# Mutating a minibinder against a Marinobacter metal-binding protein

The target was a metal-binding protein from Marinobacter.

Target sequence: MNHRIVRVRGRARRMLSAMAFVTAVLGSSAAVAAPVTVYKTATCGCCEAWVTHMRESGFEVAAKDVTQARLYEIKQAAGIGREAASCHTAFINDYVIEGHVPARDVRRVLADAPDGVRGLTVPGMPLSAPGMDVPGRSERYQVLALDGAGGTRVYATHGQR

Starting binder sequence: NLDFLREPLRFFIIYMKALALGGKSKKKLRKIMKKQLKKFLKVAGGDKEAEKLIKEANKKVKKIIKNA

Backbone model:
């Protein structure tokens, strides 16, 4: 009886210490960014292609189908004017991501957290933007930073050689 | 009153053009077109004017695929 009790206590203490260490490590690595929430119409194939681009780049994406009318309301609430608008509107943390923004620019804006930037947009549907899938074309396009007051500035230029 | 469909149908045509220019096979293009057509017809909900607009856009996509 004494040998079994001592062995059980020794094993339990080692397991508890290992579990506590593993729990602390897991707790430290549980600080994961929120998923990307994408609002799109059910009929938007290029939106689905952009969702795939984001997932392949390591983002967790929740895509939500809404009516076109509801999508316009979401854009208005996010401060996306007509000239900055694209086919879908996404959110990650407190950023709005409008249209076919490359995943690397989304990752960079999250890491840098630049002053006065509230989101990124690729207006329209440039043929070289991710999700449009035109390899070998170097159509130049810009990612614009949104300031939240209706202003924009160039954040990145892509498609140049 | 069908204006909410015109922009999504325009995006559909542009997207199919991009896929064709990007070298997708005609077989893949037809598969994508058929899947998208089903979604649009579901949104139309039996409205004949909406179906006409969708079918006109799909004719343009069929030409894009034929010329791919």
């Amino acid at each position: 009886m004494n040998h079994r009790i001592v062995r059980v206590r020794g094993r339990a203490r080692r397991m508890l210490s290992a579990m506590a260490f593993v729990t602390a490590v897991l707790g430290s690595s549980a600080a994961v960014a929120a998923p990307v929430t994408v609002y799109k119409t059910a009929t938007c194939g290029c939106c689905e292609a952009w969702v795939t681009h984001m997932r392949e780049s390591g983002f967790e994406v929740a895509a939500k189908d809404v009516t076109q009318a509801r999508l316009y309301e979401i854009k208005q609430a996010a401060g996306i004017g007509r000239e900055a608008a694209s086919c879908h509107t996404a959110f990650i943390n407190d950023y709005v991501i409008e249209g076919h923004v490359p995943a690397r620019d989304v990752r960079r804006v999250l890491a840098d957290a630049p002053d006065g930037v509230r989101g990124l947009t690729v207006p329209g549907m440039p043929l070289s933007a991710p999700g449009m899938d035109v390899p070998g074309r170097s159509e130049r396009y810009q990612v614009l930073a949104l300031d939240g007051a209706g202003g924009t500035r160039v954040y990145a230029t892509h498609g140049q050689r | 009153n069908l204006d909410f469909l015109r922009e999504p149908l325009r995006f559909f045509i542009i997207y199919m053009k991009a896929l064709a220019l990007g070298g997708k096979s005609k077989k893949k293009l037809r598969k994508i077109m058929k899947k998208q057509l089903k979604k649009f017809l579901k949104v139309a909900g039996g409205d004949k004017e909406a179906e006409k607009l969708i079918k006109e856009a799909n004719k343009k996509v069929k030409k894009i695929i034929k010329n791919a």

All structures here were computed rather than measured, and every effect on binding is a prediction based on how a structural model judged the interface.

## Design 1: Phe11Asp and Leu19Lys

Phe11Asp and Leu19Lys, both in the binder's first helix, were together expected to reduce affinity. Each exchanged a hydrophobic side chain for a charged one, which is costly to bury without a partner. However, neither the starting binder nor this variant could be placed reliably on the target, so no contact explained the result. The starting binder remained the parent, the best design so far and the basis for the next mutation.

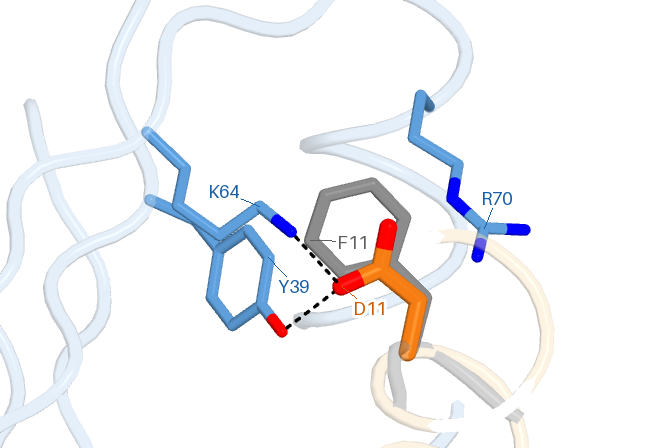
Phe11Asp near target Tyr39, Lys64 and Arg70, with the parent laid onto the variant's pose and the old side chain in gray, the new one in orange and target residues in blue. Each close-up shows one of several predicted models, with close polar atoms joined by dashes; the text follows the consensus of the predictions, so the two can differ.

## Design 2: Ala18Ile

With Ala18Ile in the first helix, predicted binding was weaker. Isoleucine is bulkier than alanine and branches next to the backbone, making it less comfortable in a helix. Either property might have mattered, but the binding mode stayed uncertain and the mutation was dropped.

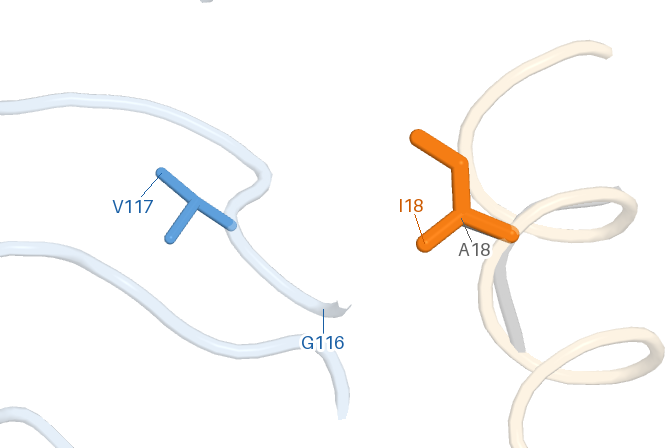
Ala18Ile beside target Gly116 and Val117, with the parent superimposed on the variant's pose.

## Design 3: Phe4Asn and Ala18Leu

The pair Phe4Asn and Ala18Leu also gave weaker predicted binding than the parent. It removed an aromatic ring near the start of the first helix and added hydrophobic bulk farther along. Leucine suits helices well, so isoleucine's branching could not account for both results at position 18. With a second mutation present and no dependable pose, the cause stayed open, and neither change was kept.

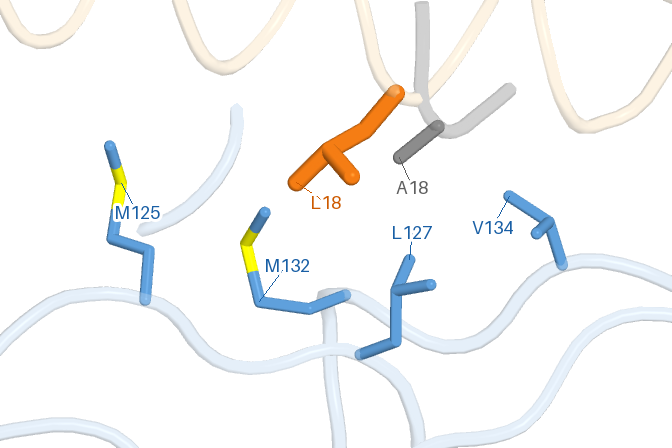
Ala18Leu with target Met125, Leu127, Met132 and Val134.

## Design 4: Gln36Lys

Gln36Lys, in the binder's second helix, was expected to reduce affinity. It replaced a neutral amide with a positive charge in a stretch already rich in lysine. The model again found no convincing placement, leaving no contacts to interpret, and Gln36 stayed.

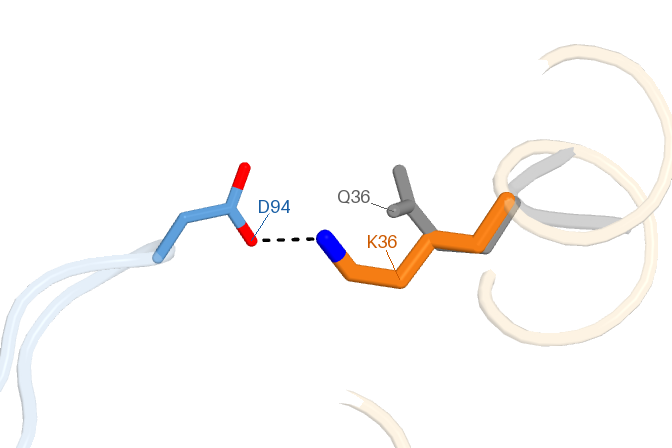
Gln36Lys near target Asp94, with the parent overlaid on the variant's pose.

## Design 5: Leu21Phe

Predicted binding weakened with Leu21Phe, toward the end of the first helix. The position remained hydrophobic but now held a larger, more rigid side chain. The complex was still too uncertain to show why that hurt, and the starting binder continued as the parent.

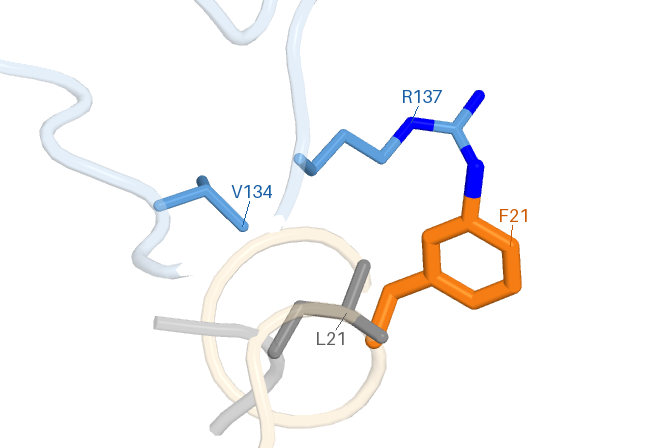
Leu21Phe next to target Val134 and Arg137.

## Design 6: Tyr15Trp and Leu21Ala

Tyr15Trp and Leu21Ala, made together in the first helix, were expected to enhance affinity. For the first time, the binder adopted a well-defined position on the target. Its Trp15 lay against Gly45 and Cys46 of a target helix and Met132 of a target loop, and formed a hydrogen bond to the backbone of target Gly131. The binder's Ala21 only grazed target Val134.

Tryptophan's chemistry plausibly suited this site. Glycine has no side chain, so it leaves room for a flat ring to approach, while cysteine and methionine offer polarizable sulfur atoms. The indole NH can also donate a hydrogen bond to a backbone carbonyl. Shrinking residue 21 may have helped the helix settle, and this design could not separate the two effects. Both mutations passed into the new parent.

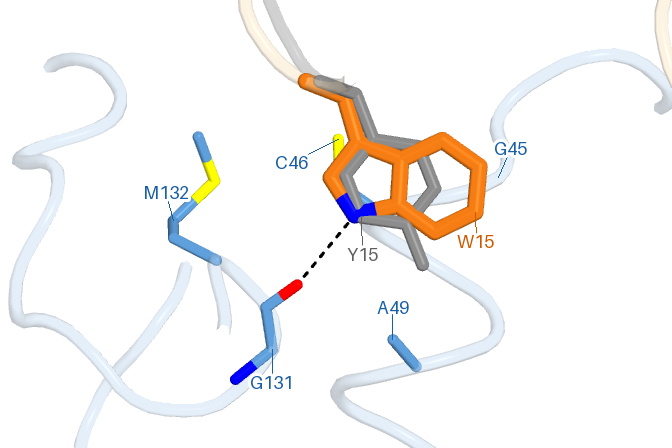
Tyr15Trp among target Gly45, Cys46, Ala49, Gly131 and Met132.

## Design 7: Phe11Gln

Phe11Gln made predicted binding much stronger. The binder's Phe11 had rested against Cys87 and Met125, both in target loops, and Gln11 kept the same partners. Elsewhere, the binder's Glu7 came into contact with target Gln68.

Glutamine is slimmer and more flexible than phenylalanine, yet its methylene groups can still cover a nonpolar surface. It may have let the first helix sit more comfortably, bringing Glu7, one turn away, up to the target. That was an inference, since the unchanged partners of residue 11 did not explain so large a gain. The Gln11 design became the parent.

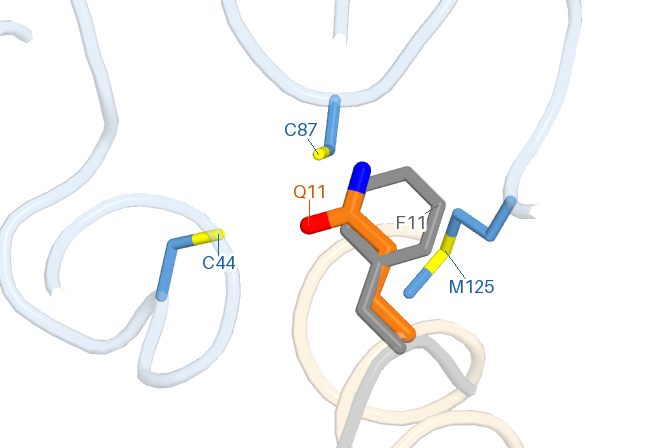
Phe11Gln with target Cys44, Cys87 and Met125.

## Design 8: Phe4Met and Gln11Arg

Combining Phe4Met with Gln11Arg was expected to reduce affinity sharply. Locally, both binder residues seemed to gain. Phe4 had only brushed target Gln68, whereas Met4 lay against Gln68, Ala69 and Tyr72. Arg11 kept target Cys87 and Met125 and added a hydrogen bond to Gln68.

The losses were farther away. The binder's Trp15 no longer bonded to the target's Gly131 backbone, and its Val43 left target Thr43. The new contacts at one end may have tilted the binder away from more valuable ones, although neither mutation could be blamed individually. Both were discarded.

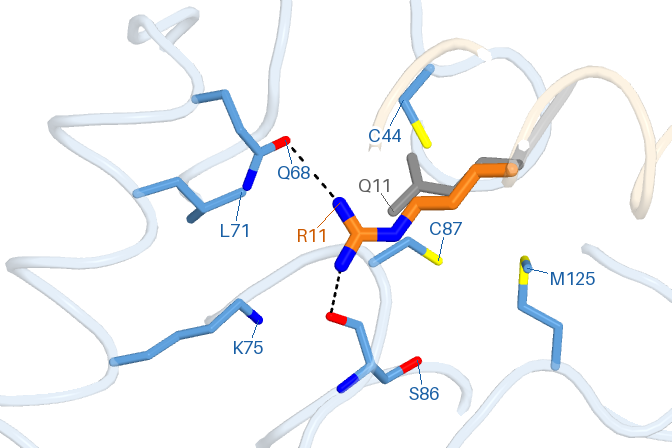
Gln11Arg surrounded by target Cys44, Gln68, Leu71, Lys75, Ser86, Cys87 and Met125.

## Design 9: Pro8Tyr

Predicted binding was far weaker after Pro8Tyr. In the parent, Pro8 sat early in the binder's first helix, against target Gln68. With tyrosine there, the binder could no longer be positioned with confidence. Proline is compact and restricts the backbone, so the large aromatic replacement may have crowded the target or changed the shape of this end of the helix. Pro8 was retained.

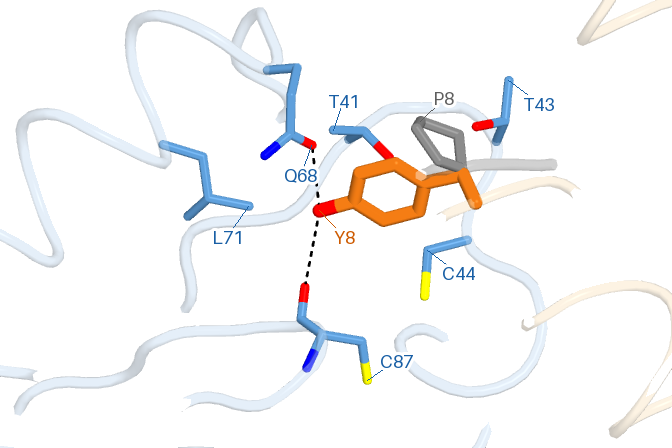
Pro8Tyr with target Thr41, Thr43, Cys44, Gln68, Leu71 and Cys87.

## Design 10: Trp15Phe

Trp15Phe was expected to cause a large drop in affinity. The binder's Phe15 still covered target Gly45 and Cys46, but it lost both the contact with Met132 and the hydrogen bond to the Gly131 backbone. The contact between binder Val43 and target Thr43 also disappeared.

Phenylalanine has a smaller ring system and no side-chain hydrogen-bond donor. It apparently served the target's helix while failing to engage the neighboring loop. This single mutation showed that residue 15 mattered in its own right and that aromatic character alone was insufficient. The parent kept Trp15.

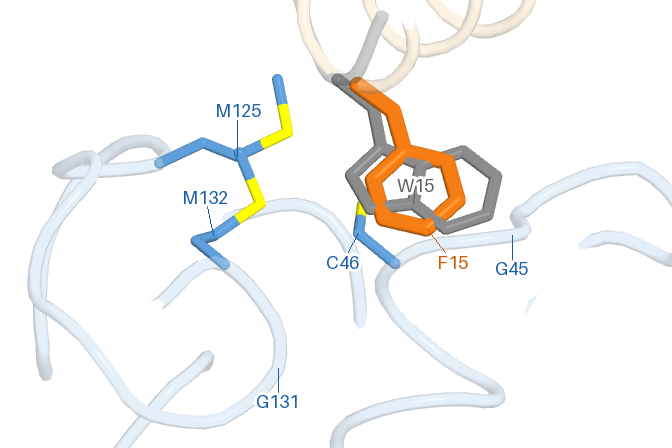
Trp15Phe beside target Gly45, Cys46, Met125, Gly131 and Met132.

## Design 11: Gly22Asp

Gly22Asp, at the end of the first helix, led to much weaker predicted binding. The binder's Gly22 had made only a glancing contact with target Val134. Asp22 pressed against Val134 and Pro135, while binder Trp15 lost its hydrogen bond to target Gly131.

Valine and proline side chains offer a carboxylate nothing to compensate for lost water. The added bulk may also have displaced the loop that holds Gly131. As in design 8, extra local contact came with the loss of the tryptophan's bond, and the mutation was not kept.

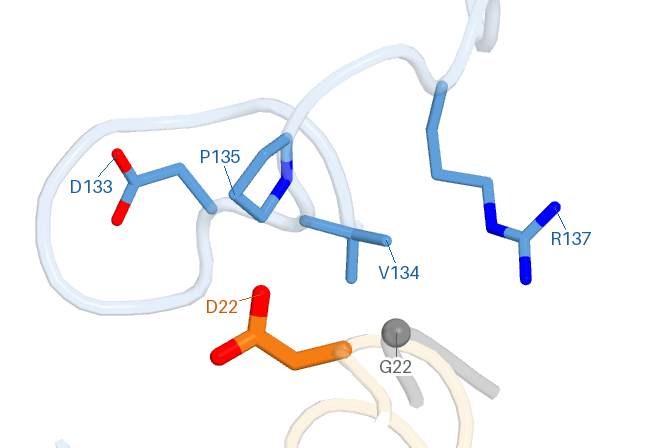
Gly22Asp near target Asp133, Val134, Pro135 and Arg137.

## Design 12: Ala18Ser

Ala18Ser was expected to enhance affinity. The binder's Ala18 had been in only faint contact with target Leu127 and Met132. Ser18 formed a hydrogen bond to the Met132 backbone and engaged target Arg137 through both its side chain and its own backbone.

A hydroxyl can donate and accept hydrogen bonds while adding little volume. It seemed to suit a spot where the target loop presented exposed backbone and an arginine. That reading was consistent with the weaker predictions for isoleucine and leucine here, although those came from an uncertainly placed binder, and leucine was accompanied by another mutation. Ser18 was carried forward in the new parent.

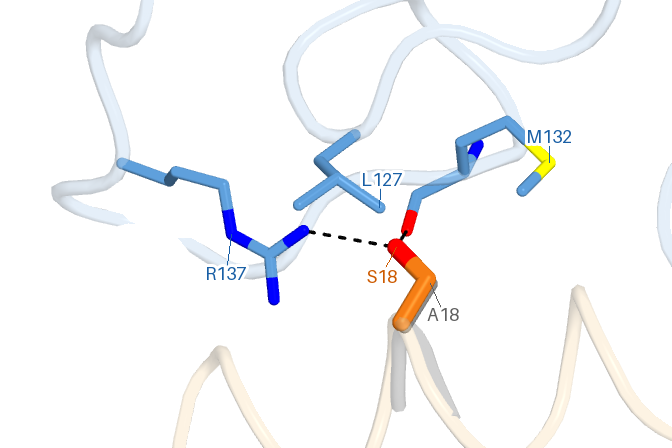
Ala18Ser with target Leu127, Met132 and Arg137.

## Design 13: Pro8Asp

With Pro8Asp, predicted binding fell steeply. In this parent, the binder's Pro8 lightly touched target Thr41, Thr43 and Gln68. Asp8 formed a hydrogen bond to Gln68, and binder Phe4 settled against target Gln68 and Ala69, but binder Glu7 lost its contact with Gln68.

The new hydrogen bond thus came with a rearrangement around the start of the helix. Since tyrosine and aspartate both fared badly despite their different chemistry, proline's value probably lay in its compact shape or its constraint on the backbone. The parent was unchanged.

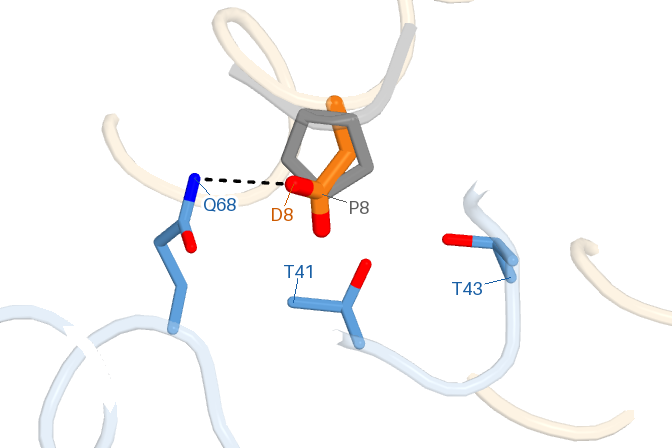
Pro8Asp next to target Thr41, Thr43 and Gln68.

## Design 14: Glu7Gln

The conservative mutation Glu7Gln was expected to reduce affinity. The binder's Glu7 had lain firmly against target Gln68, whereas Gln7 only skimmed Gln68 and Tyr72 on the same target helix. The two side chains are almost the same size, which pointed to charge or hydrogen-bonding preference as the difference. No salt bridge from Glu7 to the target was seen, so the role of its charge remained unclear. Glu7 was kept.

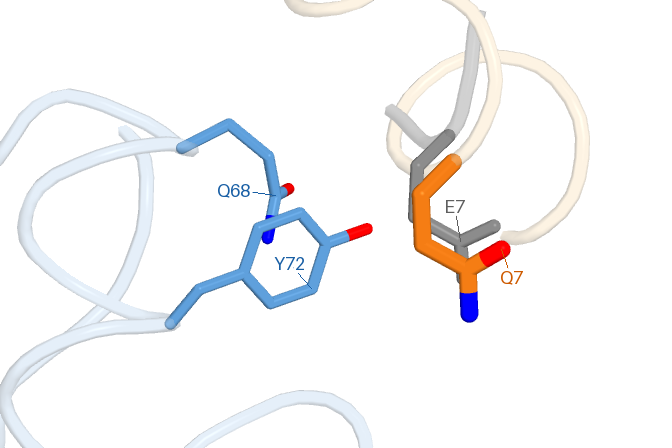
Glu7Gln beside target Gln68 and Tyr72.

## Design 15: Leu19Phe and Gln36Lys

Leu19Phe and Gln36Lys, one in each of the first two helices, made predicted binding much weaker. In the parent, the binder's Leu19 sat at the fringe of target Met132, Asp133 and Val134, and its Gln36 formed a hydrogen bond to the backbone of target Thr43. The variant had no reliable binding mode.

Phenylalanine may have crowded the loop, and lysine may have been a poor substitute for a neutral amide close to the target's backbone. Gln36Lys alone had been unfavorable in design 4, but in a different background, so its share of this loss was unknown. Neither mutation was adopted.

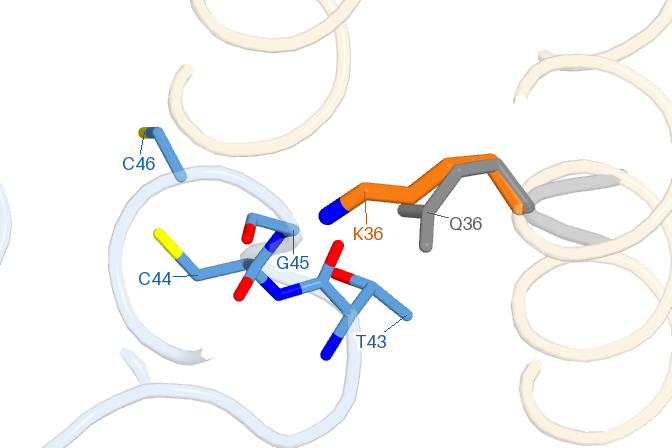
Gln36Lys near target Thr43, Cys44, Gly45 and Cys46, with the variant laid onto the parent's pose.

## Design 16: Trp15Gln

Trp15Gln was expected to reduce affinity greatly. The binder's Trp15 had spanned target Gly45, Cys46 and Met132 while bonding to the Gly131 backbone, and without it the model could not settle on a placement. Glutamine has an NH donor but lacks a broad aromatic face. Taken with Trp15Phe, this suggested that the site needed both features in one side chain. Trp15 stayed.

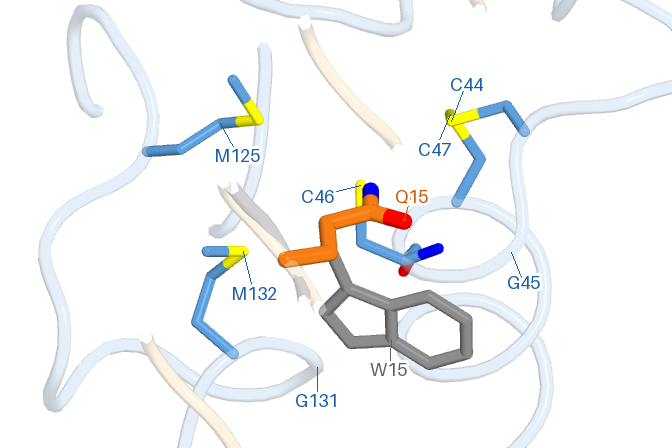
Trp15Gln with target Cys44, Gly45, Cys46, Cys47, Met125, Gly131 and Met132, with the variant superimposed on the parent's pose.

## Design 17: Phe40Asn

Predicted binding was far weaker with Phe40Asn in the second helix. The binder's Phe40 had rested on Thr43 in a target loop, and the variant's position became uncertain. Asparagine is small and polar, and probably could not cover the threonine's methyl group as the ring had. Phe40 might also have braced the binder's helices against each other, though the interface contacts could not show that. The mutation was dropped.

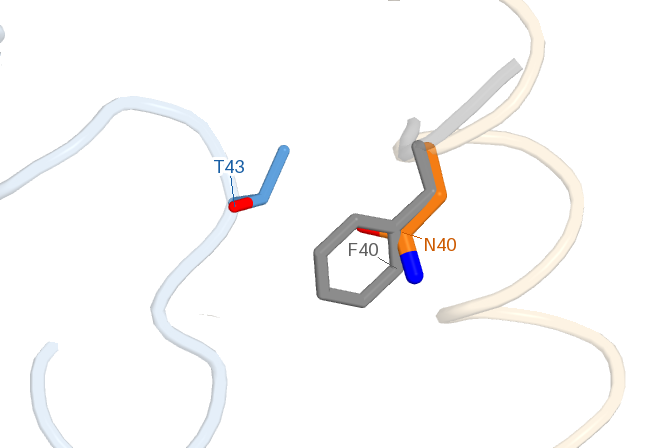
Phe40Asn next to target Thr43.

## Design 18: Trp15Val

For Trp15Val, the expectation was a severe loss of affinity. No trustworthy pose remained to replace the parent's arrangement around target Gly45, Cys46, Gly131 and Met132. Valine is hydrophobic, but it is short, has no side-chain donor and favors helices only weakly. It was probably unable to span the gap between the target's helix and loop, and the parent again kept tryptophan.

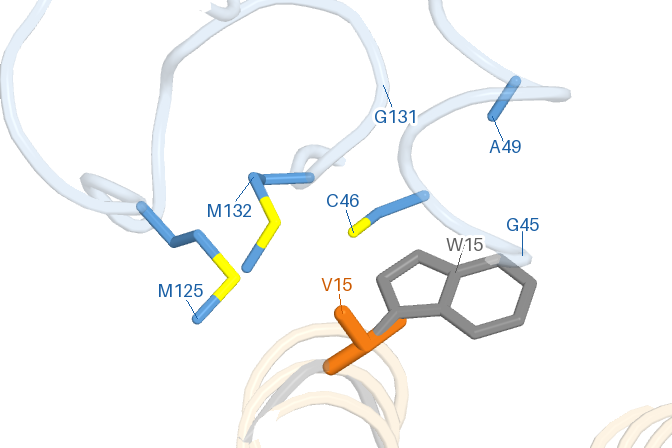
Trp15Val among target Gly45, Cys46, Ala49, Met125, Gly131 and Met132, with the variant overlaid on the parent's pose.

## Design 19: Ile14Phe

Ile14Phe, in the first helix, gave much weaker predicted binding. The binder's Ile14 had contacted target Met125, while Phe14 reached Leu127 and Met132 as well. The backbone of binder Ala21 also gained a hydrogen bond to target Arg137.

These apparent gains did not explain the result. The ring may have strained the fit beside Met132, on which the binder's Trp15 and Ser18 also relied, but that was speculation. Ile14 was retained.

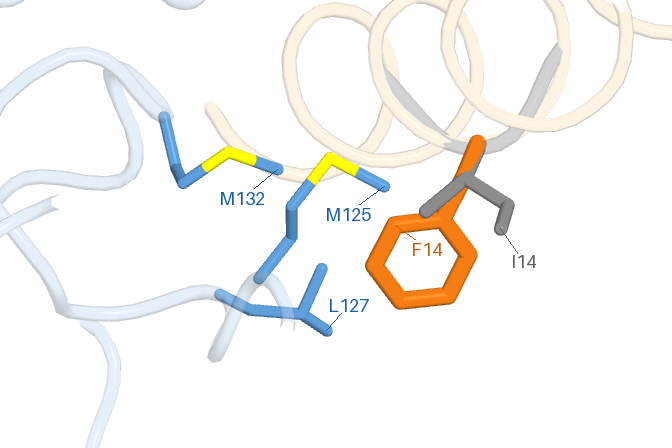
Ile14Phe with target Met125, Leu127 and Met132.

## The resulting binder

Design 12 was the best overall, carrying Phe11Gln, Tyr15Trp, Ala18Ser and Leu21Ala. Its predicted binding was much stronger than that of the starting binder, and its interface was modelled with confidence.

Final binder sequence: NLDFLREPLRQFIIWMKSLAAGGKSKKKLRKIMKKQLKKFLKVAGGDKEAEKLIKEANKKVKKIIKNA

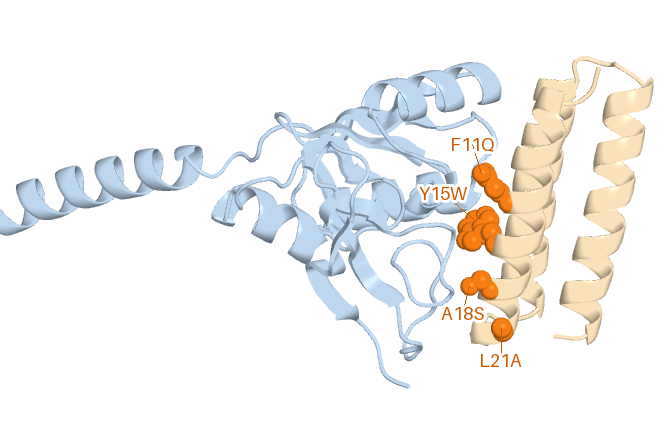
The whole final complex, with the target in pale blue, the binder in pale orange and the side chains that differ from the start as orange spheres.

## What the target wanted from a binder

The predictions favored a first helix centered on Trp15, whose broad ring covered target Gly45, Cys46 and Met132 while its NH bonded to the Gly131 backbone. Phenylalanine, glutamine and valine were all poor replacements. Around it, the preferred binder residues were modest in size: a small hydroxyl at 18 for the target's Met132 backbone and Arg137, a flexible neutral glutamine at 11 against Cys87 and Met125, and isoleucine at 14 on Met125. Near target Gln68, the predictions preferred the binder's Glu7 and Pro8.

The second helix gathered around target Thr43, with binder Gln36 bonding to its backbone and the hydrophobic Phe40 and Val43 lying against it. Binder Lys39 added a salt bridge to target Glu48. Lys39 and Val43 were never mutated, so their importance was suggested only by the modelled structure.

The predictions disfavored aromatic bulk at binder positions 8 and 14, aspartate at 8 or 22, and a small polar residue at 40. With less certainty, they also argued against lysine at 36 and large hydrophobic side chains at 18 and 21. Several designs gained contacts and still had much weaker predicted binding, so the favored changes were those that improved the fit while leaving Trp15 seated and its hydrogen bond intact.